Client: A glutamine on one strand of this Chloroflexota nitroreductase meets three side chains of the starting nanobody.

The target sequence is: MKEEIERALQTDSLIDITTTGRMTGQSHRIEIAFHYLDQDIYISGMPGRRDWYANLVANPEFTLHLKQSIQADIPAIATPILDEAQRRKVLANIIQKWGRQNELESFVKNSPLVEVQLNIGENTA

The starting nanobody is: QVQLVETGGGLVQPGGSLRLSCTASGFALGTATVTWYRQAPGKQRELVAVILRFDPAANYTDSVRGRFTISRDNTKNMVYLQMNSLKPEDTAVYYCNVRNLDSWGQGTQVTVSS

Co-folded model of the target and the binder:
């Protein structure tokens, strides 16, 4: 893994993601916060339905765009975290940073949550 | 020294099956998310399948969904990739990796030819 990307994951807070629309197949690029916790990458949102999450559930391959400390476009795959115990563990950490600890049950029940794996590969031998 | 070892590759005809194995010396795979990648000659390495460290969550690229299954056996410190209905486009060197490791294993060659 490139050292520049690792530093960006440790220091940045905002990325873009480019997802593929479930119905249209068209690309959708949005800005979103991510969370780098114990060397794992998570994307979450407020409780309720989110188009980006529906798109990732249908088409889990997407592009993660680093844009703050460096600019990089990285192929990625999203894996929804559905197990309640794991959702509670991860979301408790995230919402504590937002000062929303009193809303944990709503987030566990209704917030989108994915873990992200990046493809940091080289195109040459 | 942590070392990843991939095994189980070989030559098969289209429609065949192979089971790849991933293990690590000096590292417990059950403590980490494990990803399989593949790389064909002259191409960029691509994601294939992922298994999260908190079972049973797994996901796949679209090109292999329904044909490949990733699984884990923590008692043996193994992660597996069961590959069914193999196609010539699956021909590649396959690697397993974990995010906090700084090195790649040698990989295992899978060749699907008619």
């Amino acid at each position: 893994m490139k050292e520049e990307i690792e530093r960006a994951l440790q220091t940045d807070s905002l990325i873009d993601i480019t997802t593929t629309g479930r119905m249209t197949g068209q690309s959708h690029r949005i800005e979103i916060a991510f969370h780098y916790l114990d060397q794992d990458i998570y994307i979450s949102g407020m409780p309720g339905r989110r188009d980006w999450y529906a798109n990732l559930v249908a088409n889990p391959e997407f592009t993660l765009h680093l844009k703050q400390s460096i600019q990089a476009d990285i192929p990625a795959i999203a894996t929804p975290i559905l197990d309640e115990a794991q959702r509670r563990k991860v979301l408790a950490n995230i919402i504590q940073k937002w000062g929303r600890q009193n809303e944990l049950e709503s987030f566990v029940k209704n917030s989108p949550l994915v873990e992200v794996q990046l493809n940091i590969g080289e195109n040459t031998a | 020294q942590v070392q990843l070892v991939e095994t189980g590759g070989g030559l098969v005809q289209p429609g065949g099956s192979l089971r790849l194995s991933c293990t690590a010396s000096g590292f417990a795979l059950g403590t980490a998310t494990v990803t399989w990648y593949r790389q064909a000659p002259g191409k960029q390495r691509e994601l294939v399948a992922v298994i999260l460290r908190f079972d049973p969550a797994a996901n796949y690229t679209d090109s292999v969904r329904g044909r490949f299954t990733i699984s884990r056996d923590n008692t043996k410190n193994m992660v597996y990739l069961q590959m069914n209905s193999l196609k010539p486009e699956d021909t590649a060197v396959y690697y397993c990796n974990v995010r906090n490791l700084d090195s790649w294993g040698q990989g295992t060659q899978v060749t699907v030819s008619s």

Consultant: That is target Gln117, touched by binder Thr33, Thr35 and Val50. Numbering is sequential along each chain, with no antibody scheme. All structures and binding effects here are computed, and none is measured. Each mutant is compared with the reference, the best design so far.

Client: Binder Arg99, in CDR3, forms a salt bridge with target Glu6. Which direction does predicted binding move with R99Y?

Consultant: Sharply downward, so the starting design remains the reference. The mutant has no reliable docked arrangement. Tyrosine removes the charge and adds a rigid ring, and either could be responsible.

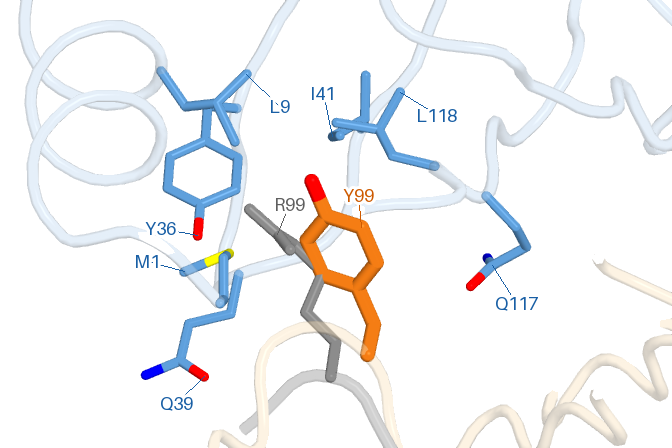
R99Y laid onto the earlier design's pose near target Tyr36 and Gln39, with the old side chain gray, the new one orange and target residues blue. In every panel, a dashed line is a polar contact in that particular model; the text follows the consensus of the predictions, so the two can differ.

Client: Next door, binder Asn100 only grazes target Gln39. Is predicted binding gained or reduced with N100R?

Consultant: Gained, and this becomes the reference. Arginine forms a salt bridge with target Asp38, so a long, positive side chain plausibly suits this acidic loop. Several framework contacts also shift, which makes the cause less certain.

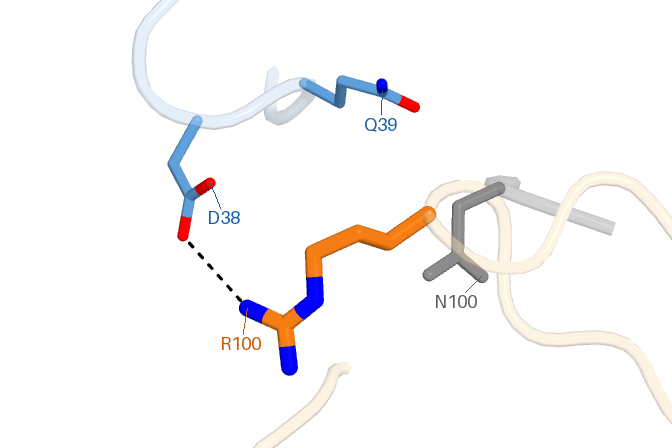
N100R beside target Asp38 and Gln39.

Client: Binder Leu52, in CDR2, rests against target Thr79 and Glu115. Would the nanobody be expected to bind better or worse after L52A?

Consultant: Much worse, so leucine stays. Alanine hardly reaches Thr79 and loses Glu115, and contacts gained by binder Thr33 and Thr35 do not compensate. Leucine's bulk probably fills the space over these two target strands.

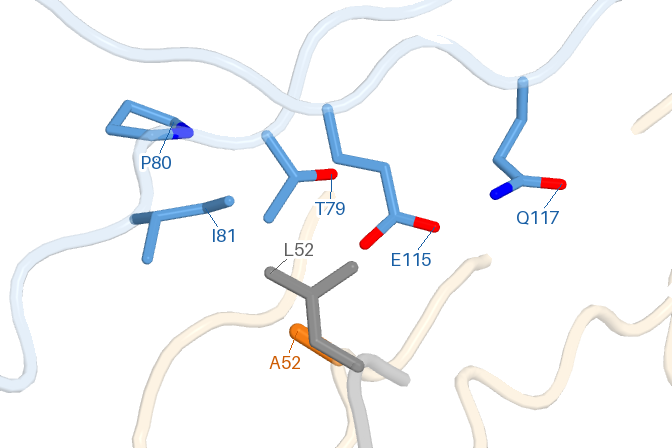
L52A near target Thr79 and Glu115.

Client: Binder Arg53, in CDR2, has a salt bridge to target Asp40 and a hydrogen bond to target Tyr42. Evaluate R53K: better binder, worse binder, or equivalent?

Consultant: A better binder, by prediction, and the new reference. Lysine keeps the positive charge and both interactions, so the contacts do not explain the gain.

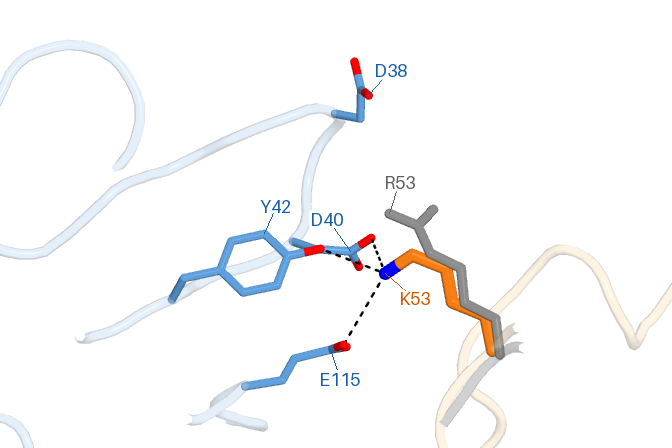
R53K with target Asp40 and Tyr42.

Client: Binder Val50, in CDR2, sits against target Gln117. Could you say whether V50W is favourable for binding?

Consultant: No, it is predicted to be strongly unfavourable, and valine stays. No dependable model of the complex emerges. The large indole ring probably cannot fit where valine meets the target strand.

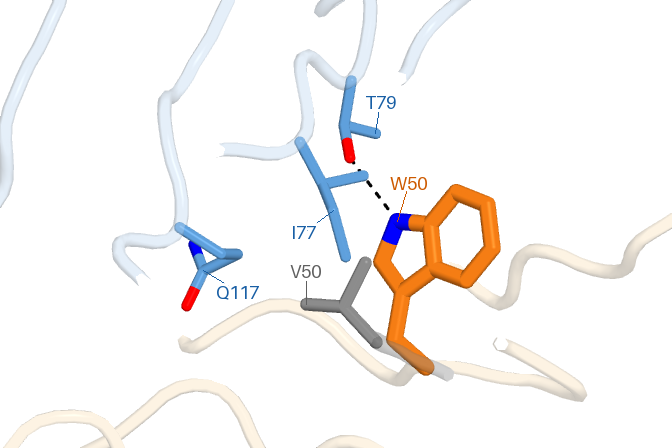
V50W near target Ile77, Thr79 and Gln117.

Client: In the current reference, binder Arg99 hydrogen-bonds to target Tyr36 and the backbone of target Gln39. Which way does predicted binding move with R99Q?

Consultant: It stays about flat, and arginine is kept. Glutamine lies against target Met1 instead. The charge therefore looks dispensable, which suggests that tyrosine's problem is its bulk or rigidity.

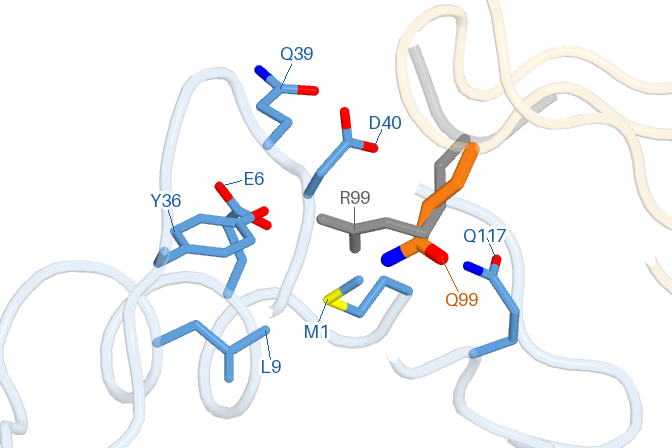
R99Q among target Met1, Glu6, Tyr36 and Gln39.

Client: Binder Thr33, in CDR1, hydrogen-bonds to target Glu115. Is binding gained or reduced with T33V?

Consultant: Reduced in the prediction, so threonine stays. Valine only brushes target Glu115 and Gln117. Binder Lys53 also loses its bond to target Tyr42, while binder Arg99 picks up target Met1. Valine is about threonine's size but has no hydroxyl to offer the carboxylate, which likely explains the loss.

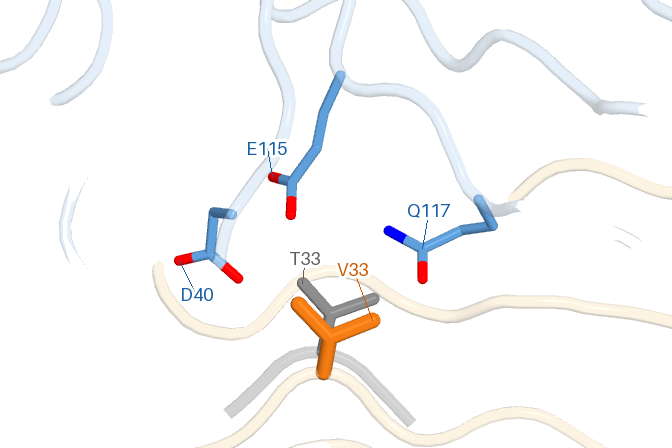
T33V beside target Glu115 and Gln117.

Client: Binder Phe54, in CDR2, leans on Gln86 in a target helix. Would the nanobody bind better or worse after F54M?

Consultant: Neither, it is expected to be similar, and the reference stands. Methionine touches Gln86 too, although binder Arg99 loses its bond to target Tyr36. The Gln86 contact apparently needs no aromatic ring.

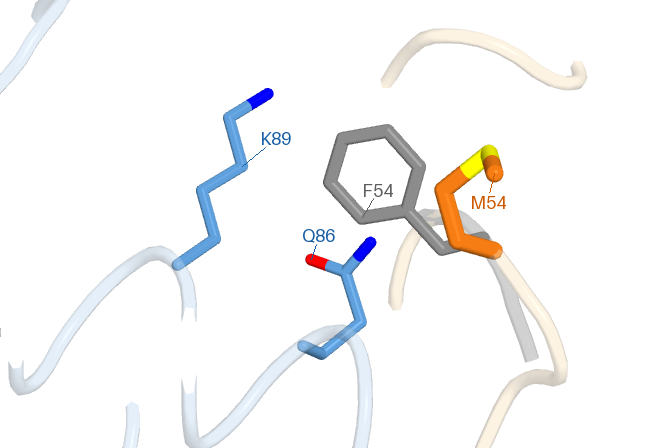
F54M near target Gln86 and Lys89.

Client: Binder Arg100 now lies against target Gln39. Does R100K make a better, worse or equivalent binder?

Consultant: Equivalent, as computed, so arginine remains. Lysine makes the same contact, and either long, positive side chain seems to serve. Neither bridges to target Asp38 here, so that particular pairing is an uncertain explanation for the earlier gain.

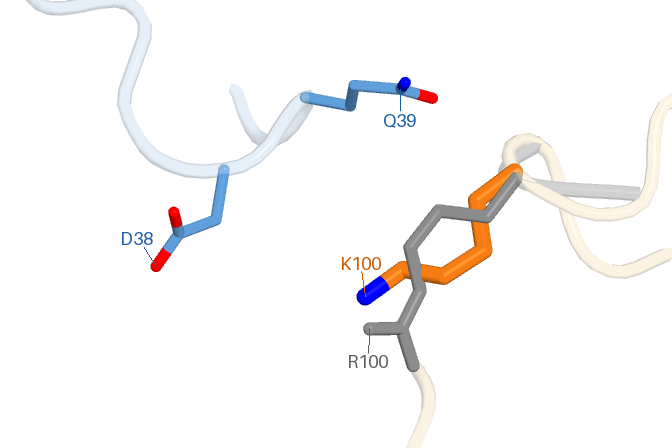
R100K beside target Asp38 and Gln39.

Client: Binder Ala57, in CDR2, has only glancing contact with target Thr79 and Pro80. Is A57F a favourable replacement?

Consultant: No, the prediction is unfavourable, and alanine stays. Phenylalanine reaches target Leu82, but accommodating the ring may cost more than that hydrophobic contact returns.

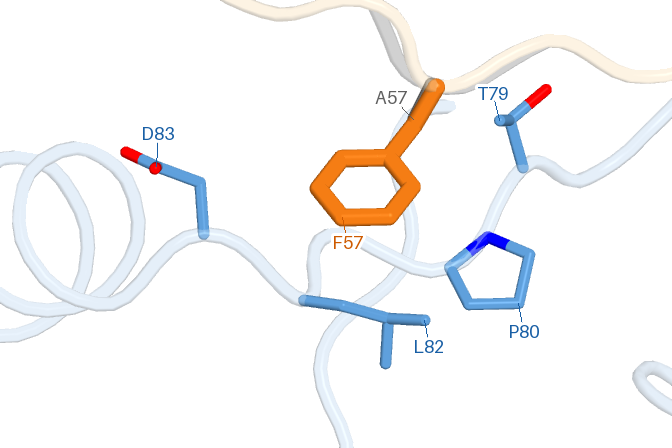
A57F near target Thr79, Pro80 and Leu82.

Client: From that same lightly touching alanine, which direction does predicted binding move with A57Q?

Consultant: Essentially nowhere, and the reference is unchanged. Glutamine also meets target Leu82, so reaching that residue brings no evident benefit. A flexible, polar chain may simply be easier to accommodate than phenylalanine.

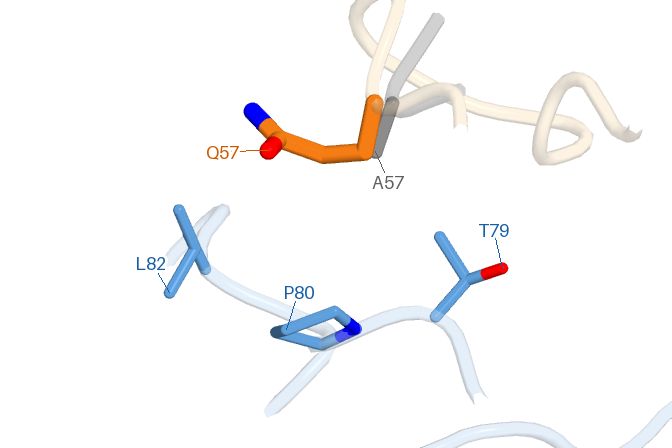
A57Q near target Thr79, Pro80 and Leu82.

Client: Back at binder Phe54, against target Gln86, is predicted binding gained or reduced with F54N?

Consultant: Neither, it is about unchanged, and phenylalanine is kept. The smaller, polar asparagine still contacts Gln86, suggesting that hydrophobicity matters little here.

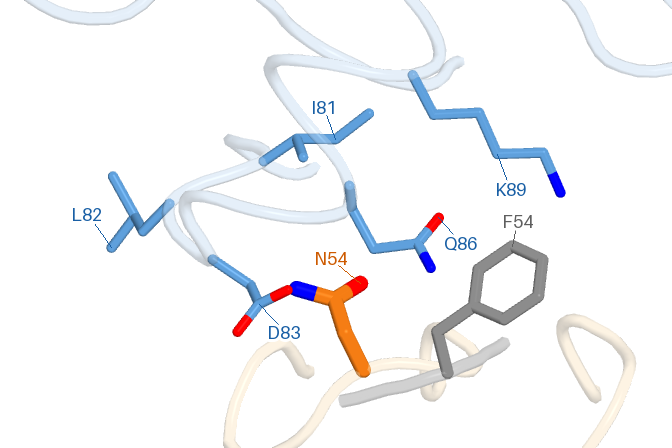
F54N with target Asp83, Gln86 and Lys89.

Client: Binder Asn59, in CDR2, nestles against target Pro60, Ile77 and Thr79 and hydrogen-bonds to the backbone of target Ala78. Would binding be better or worse after N59Y?

Consultant: Far worse, the prediction says, so asparagine stays. The mutant cannot be placed on the target with confidence. Tyrosine probably overfills the space and forfeits the backbone bond made by the compact amide.

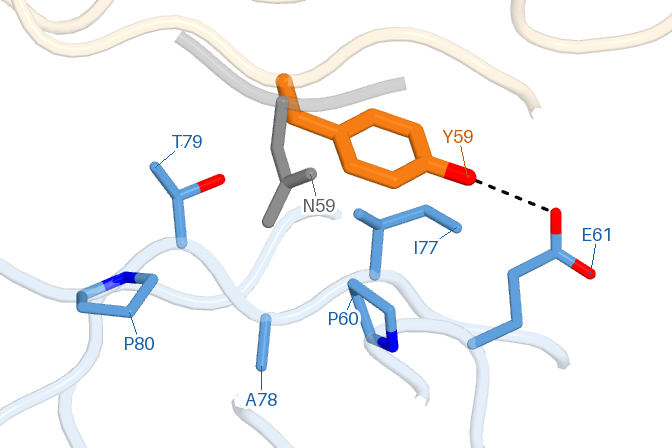
N59Y among target Pro60, Ile77, Ala78 and Thr79.

Client: Binder Asp55, in CDR2, touches Asp83 in a target loop, putting two negative charges close together. Evaluate D55T: better, worse or equivalent?

Consultant: A better predicted binder, and it becomes the reference. Threonine keeps the contact with Asp83 but carries no charge, so relief of repulsion is the likely reason.

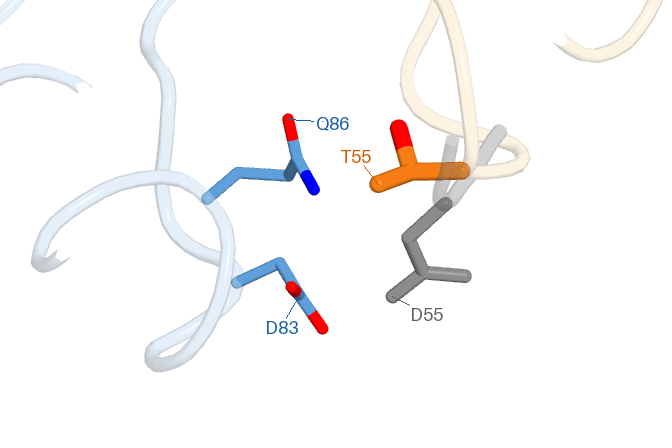
D55T beside target Asp83 and Gln86.

Client: Could you say whether V50Q, at the binder valine resting on target Gln117, is favourable?

Consultant: No, predicted binding falls steeply, and valine is retained. There is no trustworthy bound structure to inspect. Since both glutamine and tryptophan fare badly, the position probably needs a compact side chain, perhaps also a nonpolar one.

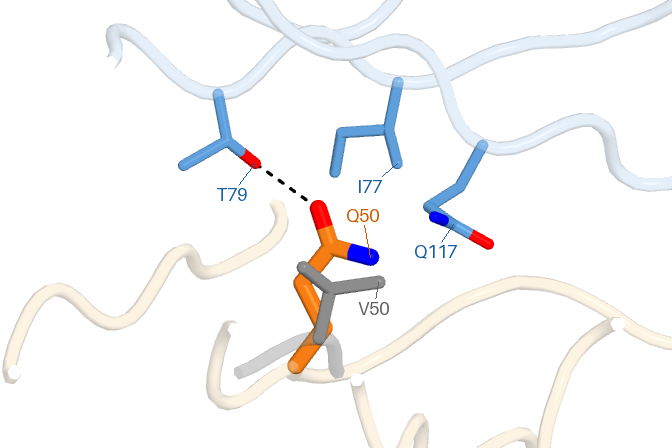
V50Q near target Ile77, Thr79 and Gln117.

Client: Binder Asn59 still bonds to the backbone of target Ala78, amid target Pro60, Ile77 and Thr79. Which direction does predicted binding move with N59H?

Consultant: Far downward, so the reference holds. No convincing docking emerges. Histidine can form hydrogen bonds and is smaller than tyrosine, but its ring presumably cannot match asparagine's fit and bonding geometry either.

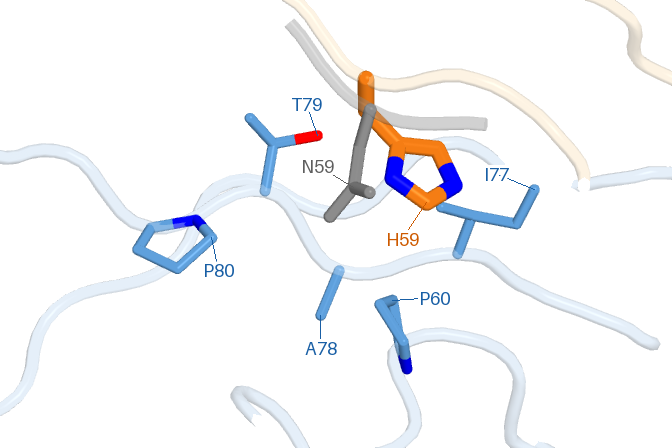
N59H among target Pro60, Ile77, Ala78 and Thr79.

Client: Binder Phe54 still contacts target Gln86. Is binding gained or reduced with F54Y?

Consultant: Neither, it is computed to be about the same, and phenylalanine stays. Tyrosine keeps the Gln86 contact, with no apparent benefit from its added hydroxyl.

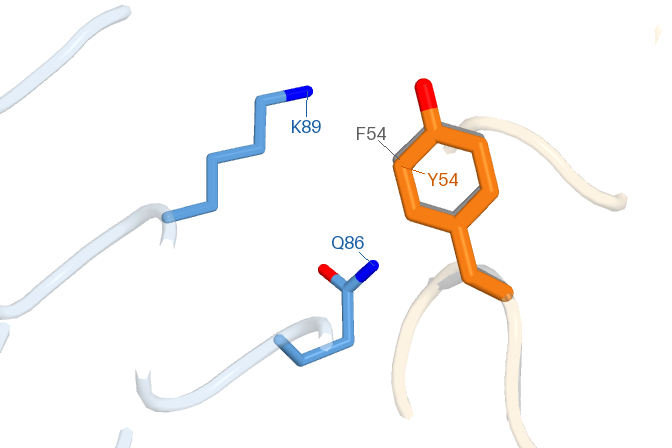
F54Y near target Gln86 and Lys89.

Client: Which design comes out best overall?

Consultant: The one carrying R53K+D55T+N100R. It is predicted to bind far better than the start, and its interface is modelled with confidence.

Its sequence is: QVQLVETGGGLVQPGGSLRLSCTASGFALGTATVTWYRQAPGKQRELVAVILKFTPAANYTDSVRGRFTISRDNTKNMVYLQMNSLKPEDTAVYYCNVRRLDSWGQGTQVTVSS

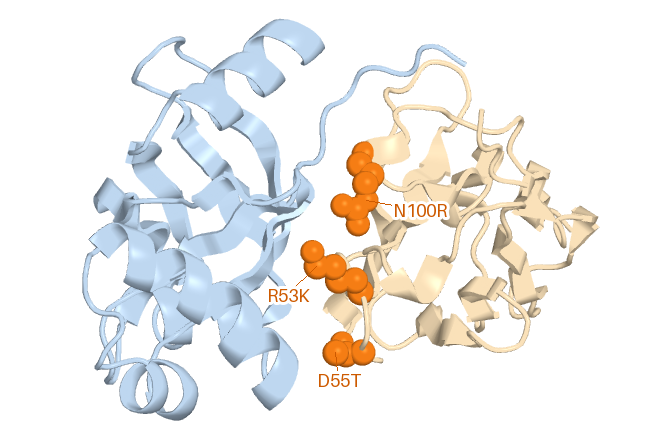
The whole final complex, with the target pale blue, the binder pale orange and the side chains of R53K+D55T+N100R as orange spheres.

Client: What does this target want from a binder?

Consultant: The predictions favour a close fit over its strands. That means compact binder Val50 against target Gln117, bulkier binder Leu52 across target Thr79 and Glu115, and the small amide of binder Asn59 at the backbone of target Ala78. They also favour a hydroxyl at binder position 33, facing target Glu115. Binder framework residues Tyr37 and Leu47 add hydrogen bonds to target Leu118 and Asn119, though no mutant tests them.

Around this core, the predictions favour side chains suited to an acidic surface: lysine at binder 53 by target Asp40, arginine or lysine at binder 100 near target Asp38 and Gln39, and neutral threonine at binder 55 beside target Asp83. Binder position 54 accepts methionine, asparagine or tyrosine, and 57 and 99 each tolerate glutamine.

On the binder, they argue against larger side chains at 50, trimming 52 to alanine, losing the hydroxyl at 33, a negative charge at 55, and aromatic rings at 57, 59 or 99.